# Nanobody variants against a Clostridiaceae MazG domain protein

## The starting design and its site

The starting design was a nanobody (VHH) set against a largely helical surface of a MazG nucleotide pyrophosphohydrolase domain protein from Clostridiaceae. All structures and binding outcomes described here were predicted by computer, and none was measured in an assay.

Target sequence: MSIEDYVNLKIKEMVNDAHRNAIDHGFWEEEQNIITKMCVKEFENEEIKAVKRAFMCQRLMLIVSEVSEAVNALRKDDKENYAEELADIILRTSDTSLGDTVDIEKEIKKKMKKNRSRPYKHGKVF

Starting nanobody sequence: EVQLVESGGGLVQPGRSLTLSCAASGFKVIYFLVGWYRQAPGKQRELVAAIWATTTSSADSVKGRFTISRDNAKNSIYLQMNSLRPEDTALYYCAAIDLASFDQYWGQGTQVTVSS

Computed backbone of the complex, before any changes:
Amino acid sequence: MSIEDYVNLKIKEMVNDAHRNAIDHGFWEEEQNIITKMCVKEFENEEIKAVKRAFMCQRLMLIVSEVSEAVNALRKDDKENYAEELADIILRTSDTSLGDTVDIEKEIKKKMKKNRSRPYKHGKVF
Amino acid sequence: EVQLVESGGGLVQPGRSLTLSCAASGFKVIYFLVGWYRQAPGKQRELVAAIWATTTSSADSVKGRFTISRDNAKNSIYLQMNSLRPEDTALYYCAAIDLASFDQYWGQGTQVTVSS
């Protein structure tokens, strides 16, 4: 097993662990209950899609809330809490990505490859 | 490759029980909404029971008689069918839906026939 393959396996393990933990602690329960019942009661696919999309937006806003908490930690000069909030951003993003069936490891690798060839600062100040 | 393979169908007498199995590969059943559909001749396909992670639901037409369950270690889902009636006669399909893309994956079906 190459070093790259080992690192990739560890990223997949973290993503799976984050999502399994979120399920086990009920963070997906409301969405699961509502959508599963809508399906069994034969709501139209477009209605189910609209509800699912609203939940997806809600989870994106929860990631934004962790970013806000990281900013709050900086305002208080709280280095330990800042590091914790950065970890929360990663774990919540990992959870959301698997719940949306995104292969985030594959997307990260693709983006890193693309970034190696980009111009200095994207031609921008930052 | 995503695959769903049903088994356990057959001919049974009214009032008896039957268990259908669905073995999945290419994805983990715990992360998808997975369910059992049935289609009787001349009728529309209907979802009779579904499971997503820790939640289950069943259609009113089979409530109290059919129970869906999952075995994560075997990556399989099951339909326990009790108190079978002639109107339960149908081709039963295991299906999974990706709720982000709404792509659907279907098995080939297993026939359940309930008659004297």

Residues are numbered sequentially along each chain, with no antibody numbering scheme. All three binding loops of the nanobody reached the target. In CDR1, I30 rested on target R20, Y31 on target H19 and L98, and L33 on target T36 and C39. In CDR2, W52 lay against target E31, Q32 and I35, while A53 met target I23, T55 met target Q32 and N33, and S57 met target T36 and V40.

In CDR3, D98 formed a hydrogen bond to target T101, L99 leaned on target I35, and F102 sat against target I48, K49 and K52. The framework also took part, with L47 against target C39 and V40, and E46 near another negative charge, target E42.

Each mutant was made from the best design at that point, called the reference, and was compared with it. The starting design was the first reference.

## Aromatic side chains in CDR1 and CDR2

Swapping Y to L at position 31 left predicted binding about the same. The CDR1 tyrosine had contacted target H19 and L98, and leucine kept only L98. A sizeable nonpolar side chain against that target leucine may have been enough to offset the missing ring. The swap was not carried forward.

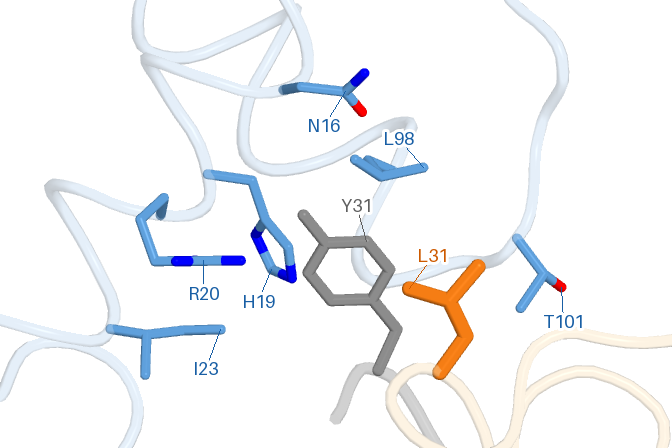
The Y to L swap at binder position 31 is shown with the old side chain in gray, the new one in orange, and target residues including H19 and L98 in blue. Throughout, dashed lines are the polar contacts of just the one model drawn; the discussion ignores those that don't recur across predictions.

The mutant with W to M at position 52 was a far poorer predicted binder. Tryptophan had spanned target E31, Q32 and I35, whereas with methionine the nanobody could not be placed reliably, leaving no new contacts to interpret. A thin, flexible chain probably could not replace the broad indole ring, which can cover both an isoleucine and the carbon stems of polar side chains.

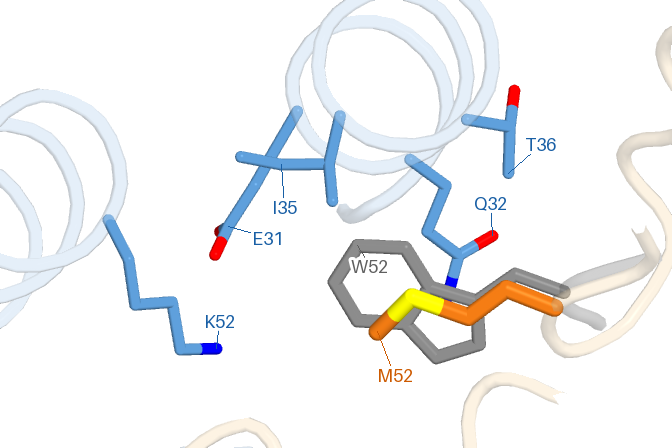
The W to M swap at binder position 52 is shown beside target E31, Q32, I35, T36 and K52.

A swap of W to P at position 52 was predicted to weaken binding greatly. Again, no trustworthy arrangement of the complex emerged. Proline removes the aromatic surface and restricts the backbone, which may have distorted CDR2. Because flexible methionine also fared badly, loss of the ring was the simpler explanation for both results. The reference kept W52.

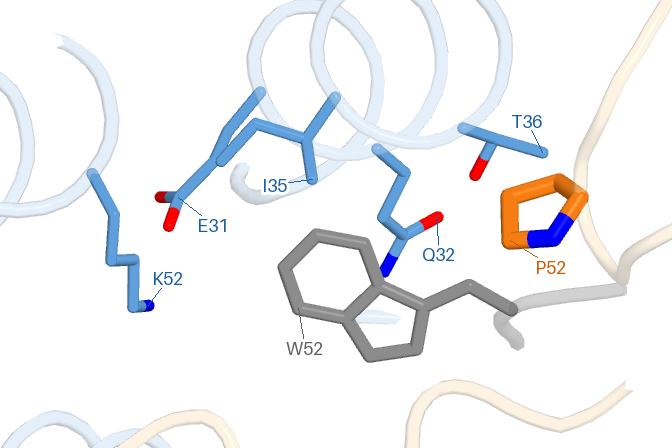
The W to P swap at binder position 52 is laid onto the earlier design's pose, with target E31, Q32 and I35 among the residues drawn.

## The rim around target I23

With T to N at position 54, the mutant came out ahead in the prediction and became the reference. This CDR2 threonine had only grazed target I23 and Q32. Asparagine stayed just as lightly engaged, although it also reached target D24, and binder F32 gained a contact with target T101. Asparagine adopts turn conformations more readily than branched threonine, so the loop may have settled better, but the faint direct contacts did not establish a cause.

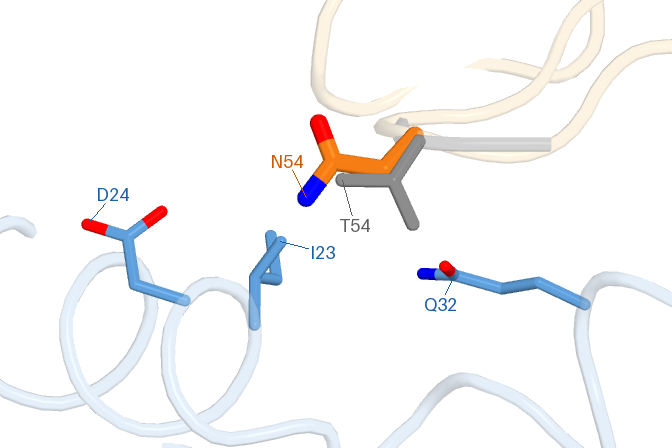
The T to N swap at binder position 54 is shown near target I23, D24 and Q32.

Changing I to Y at position 30 made no clear difference to computed binding. Isoleucine in this CDR1 position had rested on target R20, and tyrosine kept that contact while extending to target I23. The extra coverage apparently added little at the edge of the site, and I30 was retained.

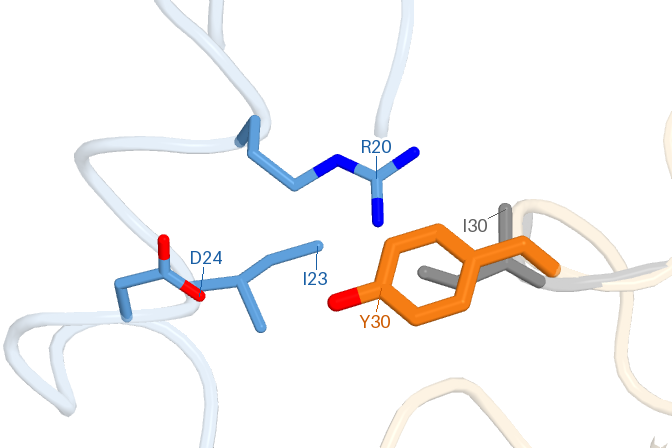
The I to Y swap at binder position 30 is shown with target R20, I23 and D24.

## CDR2 along the target helix from Q32 to V40

A mutant combining T to S at position 55 with Q to L at position 104 was expected to be a stronger binder. Like threonine, S55 lay against target Q32 and N33, but it also formed hydrogen bonds to the side chain and backbone of N33. In CDR3, Q104 had skimmed target N45, whereas L104 had no persistent partner on the target. Elsewhere, binder Y31 picked up target N16, binder L33 lost target T36, and binder K63 came near the like charge of target K41.

Serine keeps threonine's hydroxyl without its methyl group, which may have let the hydroxyl turn toward target N33. Neither swap was tested alone, however, so the gain could not be assigned to either. Both entered the new reference alongside N54.

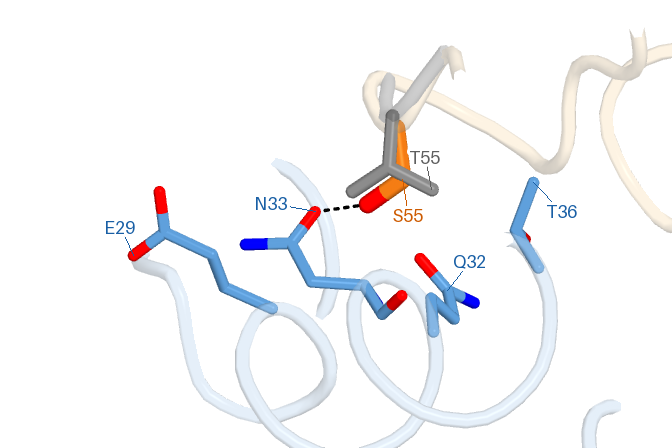
The T to S swap at binder position 55 is shown among target E29, Q32, N33 and T36.

The swap of A to T at position 50 was computed to be unfavorable. Alanine had made only glancing contact with target T36 and V40, and threonine pressed more firmly on T36. Binder W52 gained contact with target E31, and binder S57 gained hydrogen bonds to target T36 and the backbone of target K37. These additions did not explain the decline. A branched, polar side chain may have been awkward to accommodate at the base of CDR2, and alanine stayed.

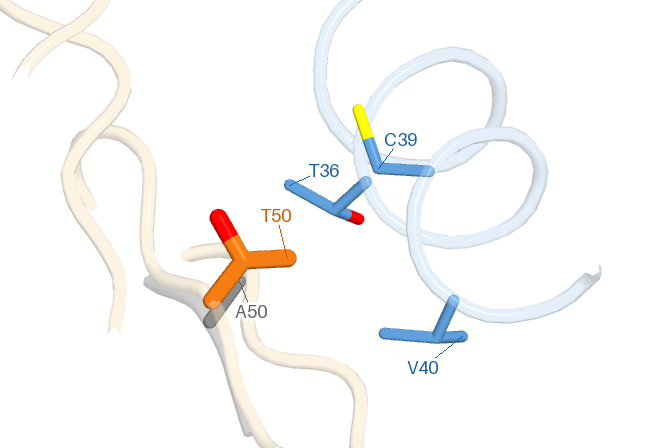
The A to T swap at binder position 50 is shown facing target T36, C39 and V40.

The mutant carrying S to G at position 58 came out behind in the prediction. Both residues only brushed target V40. Binder W52 gained target E31 and binder K63 moved away from target K41, neither of which suggested a penalty. The cost may instead have come from glycine's backbone freedom, loosening the segment next to binder S57. The reference was unchanged.

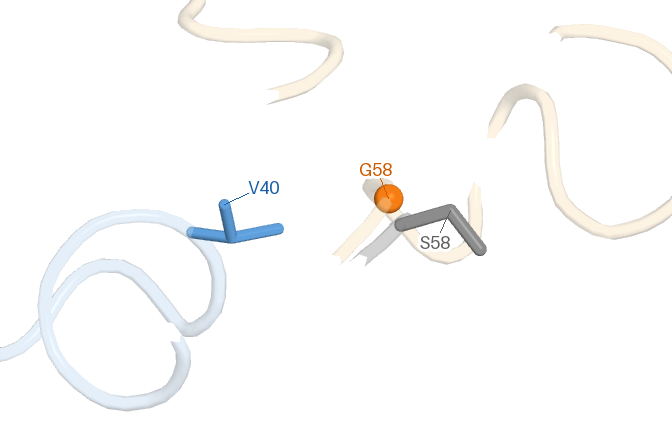
The S to G swap at binder position 58 is shown next to target V40.

Predicted binding held about level after a swap of A to S at position 59. Alanine and serine alike sat at the fringe of target V40, and the added hydroxyl found no hydrogen-bond partner on the target. The position appeared to accept either small residue, and A59 was kept.

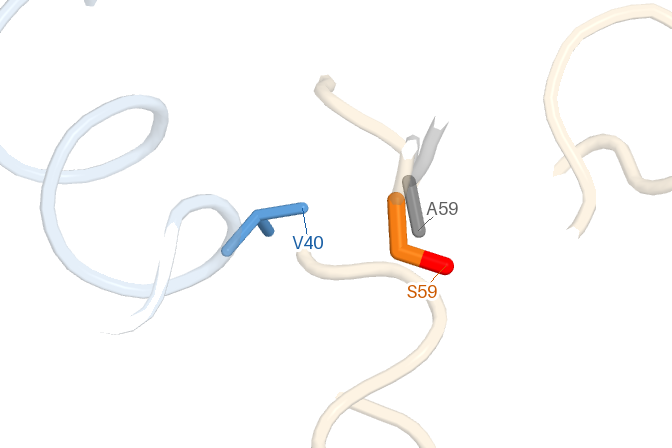
The A to S swap at binder position 59 is shown with target V40.

With S to G at position 55, the nanobody was expected to be a much weaker binder. Serine had fitted against target Q32 and N33 and hydrogen-bonded to the latter, while the glycine mutant gave no dependable binding geometry. Glycine both removes the hydroxyl and makes a loop more flexible, and either effect could have contributed. S55 remained in the reference.

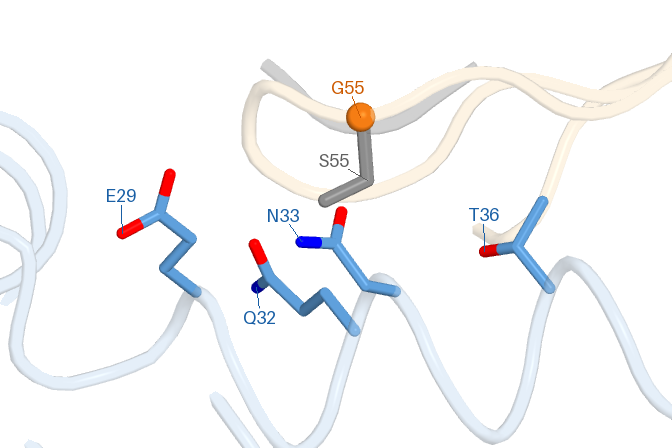
The S to G swap at binder position 55 is overlaid on the earlier design's pose, beside target E29, Q32, N33 and T36.

Pairing S to Y at position 55 with T to H at position 56 gave a poorer predicted binder. Tyrosine covered target E29 as well as Q32 and N33, but lacked serine's hydrogen bonds. Histidine, like the threonine before it, scarcely reached target T36. Binder S57 lost its contact with target T36, while binder W52 gained target E31. Wider coverage seemed a poor exchange for well-placed hydrogen bonds, although the histidine may have shared responsibility. Neither swap was kept.

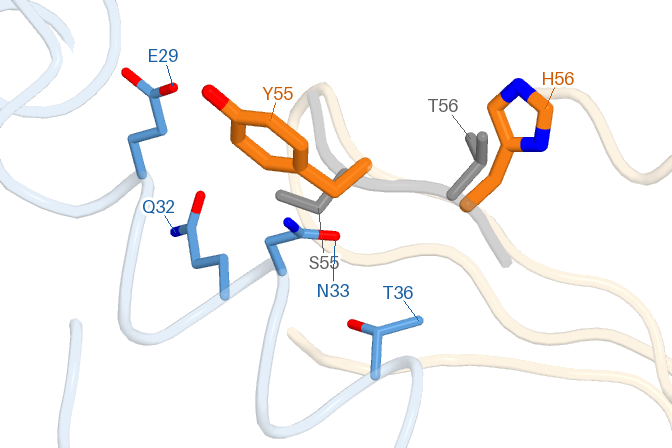
The S to Y swap at binder position 55 and the T to H swap at position 56 are shown with target E29, Q32, N33 and T36.

## CDR2 and CDR1 across the target helices

Together, A to N at position 53 and S to V at position 55 were computed to be highly unfavorable. N53 preserved alanine's contact with target I23 and added a hydrogen bond to target R20. V55 still lay on target Q32 and N33 but, having no hydroxyl, lost the hydrogen bonds there. Binder Y31 also lost target I23, while binder L33 and W52 gained target T36 and E31, respectively.

The result fitted a preference for serine at position 55, but crowding by the larger residue at position 53 could also have mattered. The pair was discarded.

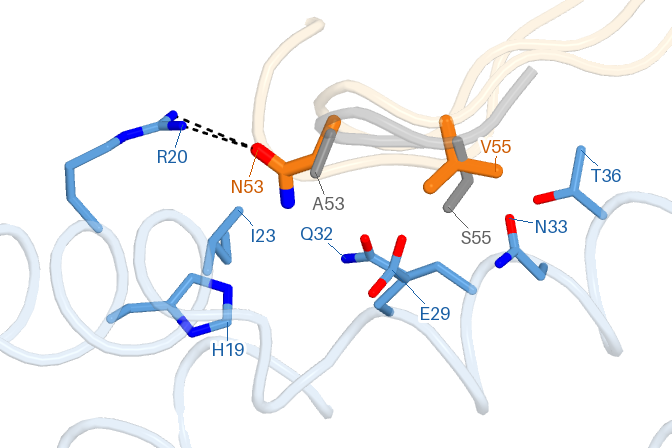
The A to N swap at binder position 53 and the S to V swap at position 55 are shown with target residues including R20, I23, Q32 and N33.

A single swap of A to R at position 53 was predicted to weaken binding. Arginine gave up alanine's contact with target I23, lay along target Q32 and hydrogen-bonded to the backbone of target G99. Binder N54 and S55 gained hydrogen bonds with target Q32, and binder L33 gained target C39. However, binder I30 lost target R20, and binder Y31 lost target N16 and H19. The long side chain appeared to win its new interactions by displacing CDR1 from that helix, and A53 was retained.

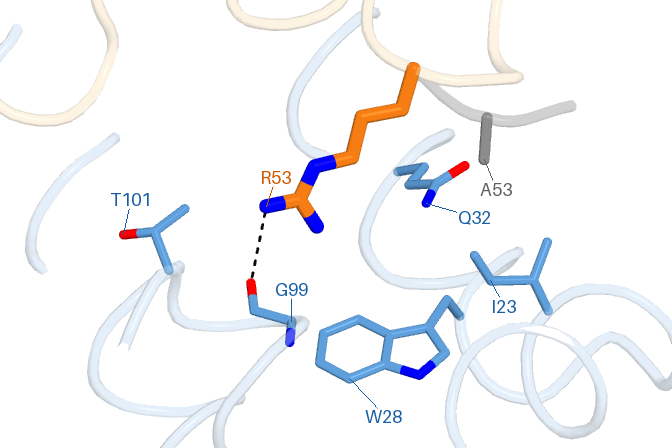
The A to R swap at binder position 53 is shown amid target I23, W28, Q32, G99 and T101.

The mutant with S to R at position 58 was roughly even with the reference in the prediction. Arginine, like serine, made only marginal contact with target V40, and binder Y31 lost target N16. Tolerance of so large a residue supported the idea that glycine's earlier penalty arose in the backbone. The reference kept serine.

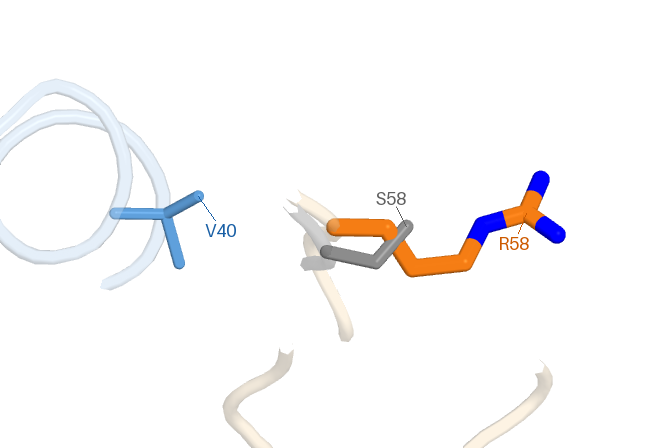
The S to R swap at binder position 58 is shown alongside target V40.

Swapping Y to T at position 31 produced a poorer predicted binder. In this reference, tyrosine reached across target N16, H19, I23 and L98, and threonine held only L98. Binder L33 gained target T36 and C39, binder W52 gained target E31, and binder K63 drew away from target K41, but these changes did not compensate.

Leucine had also kept only target L98, without a penalty, though in the starting design. Threonine may have been too small and polar for the patch, or the ring may have mattered more once its contacts had broadened. Y31 stayed.

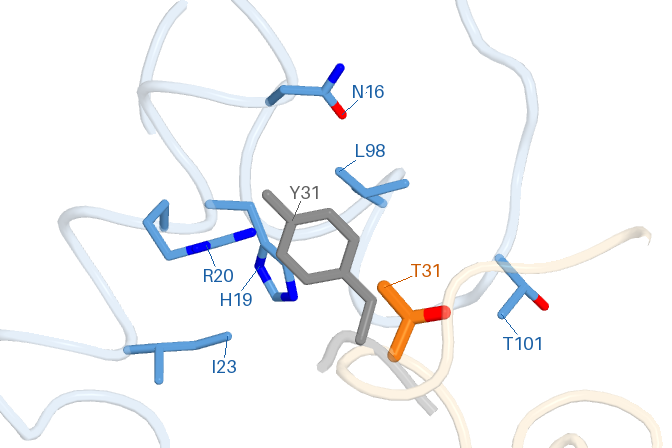
The Y to T swap at binder position 31 is shown with target residues including N16, H19, I23 and L98.

## CDR3 beside target D100 and T101

The swap of L to F at position 99 was predicted to strengthen binding, and this mutant became the reference. In the preceding reference, leucine had only lightly met target I35 and K52. Phenylalanine sat firmly against both and against target D100, and its backbone hydrogen-bonded to target T101. The backbone of neighboring binder A100 also formed hydrogen bonds with target T101 and the backbone of target D100.

Farther away, binder W52 gained target E31, binder K63 no longer approached target K41, and binder F102 lost target I48. The larger, flat ring probably filled space that leucine had left open and seated the CDR3 backbone within hydrogen-bonding distance.

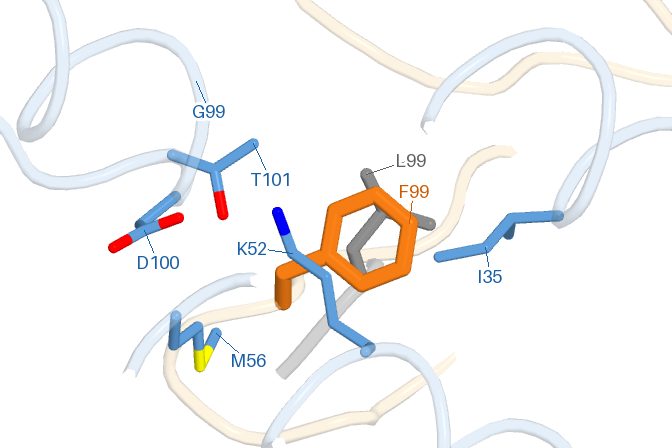
The L to F swap at binder position 99 is shown with target residues including I35, K52, D100 and T101.

## The whole interface

The best design overall carried T to N at position 54, T to S at position 55, L to F at position 99 and Q to L at position 104. It was a far better predicted binder than the starting design, and its interface was modelled with moderate confidence. Its framework formed a salt bridge from D60 to target K41, while binder E46 remained near the like charge of target E42.

Final nanobody sequence: EVQLVESGGGLVQPGRSLTLSCAASGFKVIYFLVGWYRQAPGKQRELVAAIWANSTSSADSVKGRFTISRDNAKNSIYLQMNSLRPEDTALYYCAAIDFASFDLYWGQGTQVTVSS

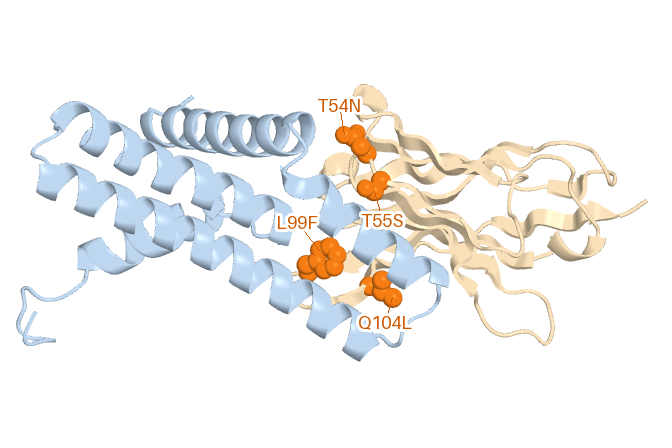
The whole final complex is shown with the target in pale blue, the binder in pale orange, and the side chains that differ from the start as orange spheres.

The predictions favored aromatic binder residues around target I35, with tryptophan at position 52 and phenylalanine at position 99. At binder position 55 they favored serine, whose small hydroxyl side chain could hydrogen-bond to target N33, and at position 54 they preferred asparagine to threonine. Binder position 31 appeared to need a sizeable, largely nonpolar side chain against target L98. Positions 30 and 59 tolerated the alternatives tried, and the contribution of binder L104 remained unresolved.

The predictions argued against removing the ring at binder position 52, placing glycine at 55 or 58, shrinking 31 to threonine, or enlarging the alanines at 50 and 53. Added contacts did not reliably improve predicted binding. The modelled target favored bulk where there seemed to be room for it, and small residues where CDR2 ran close to its helices.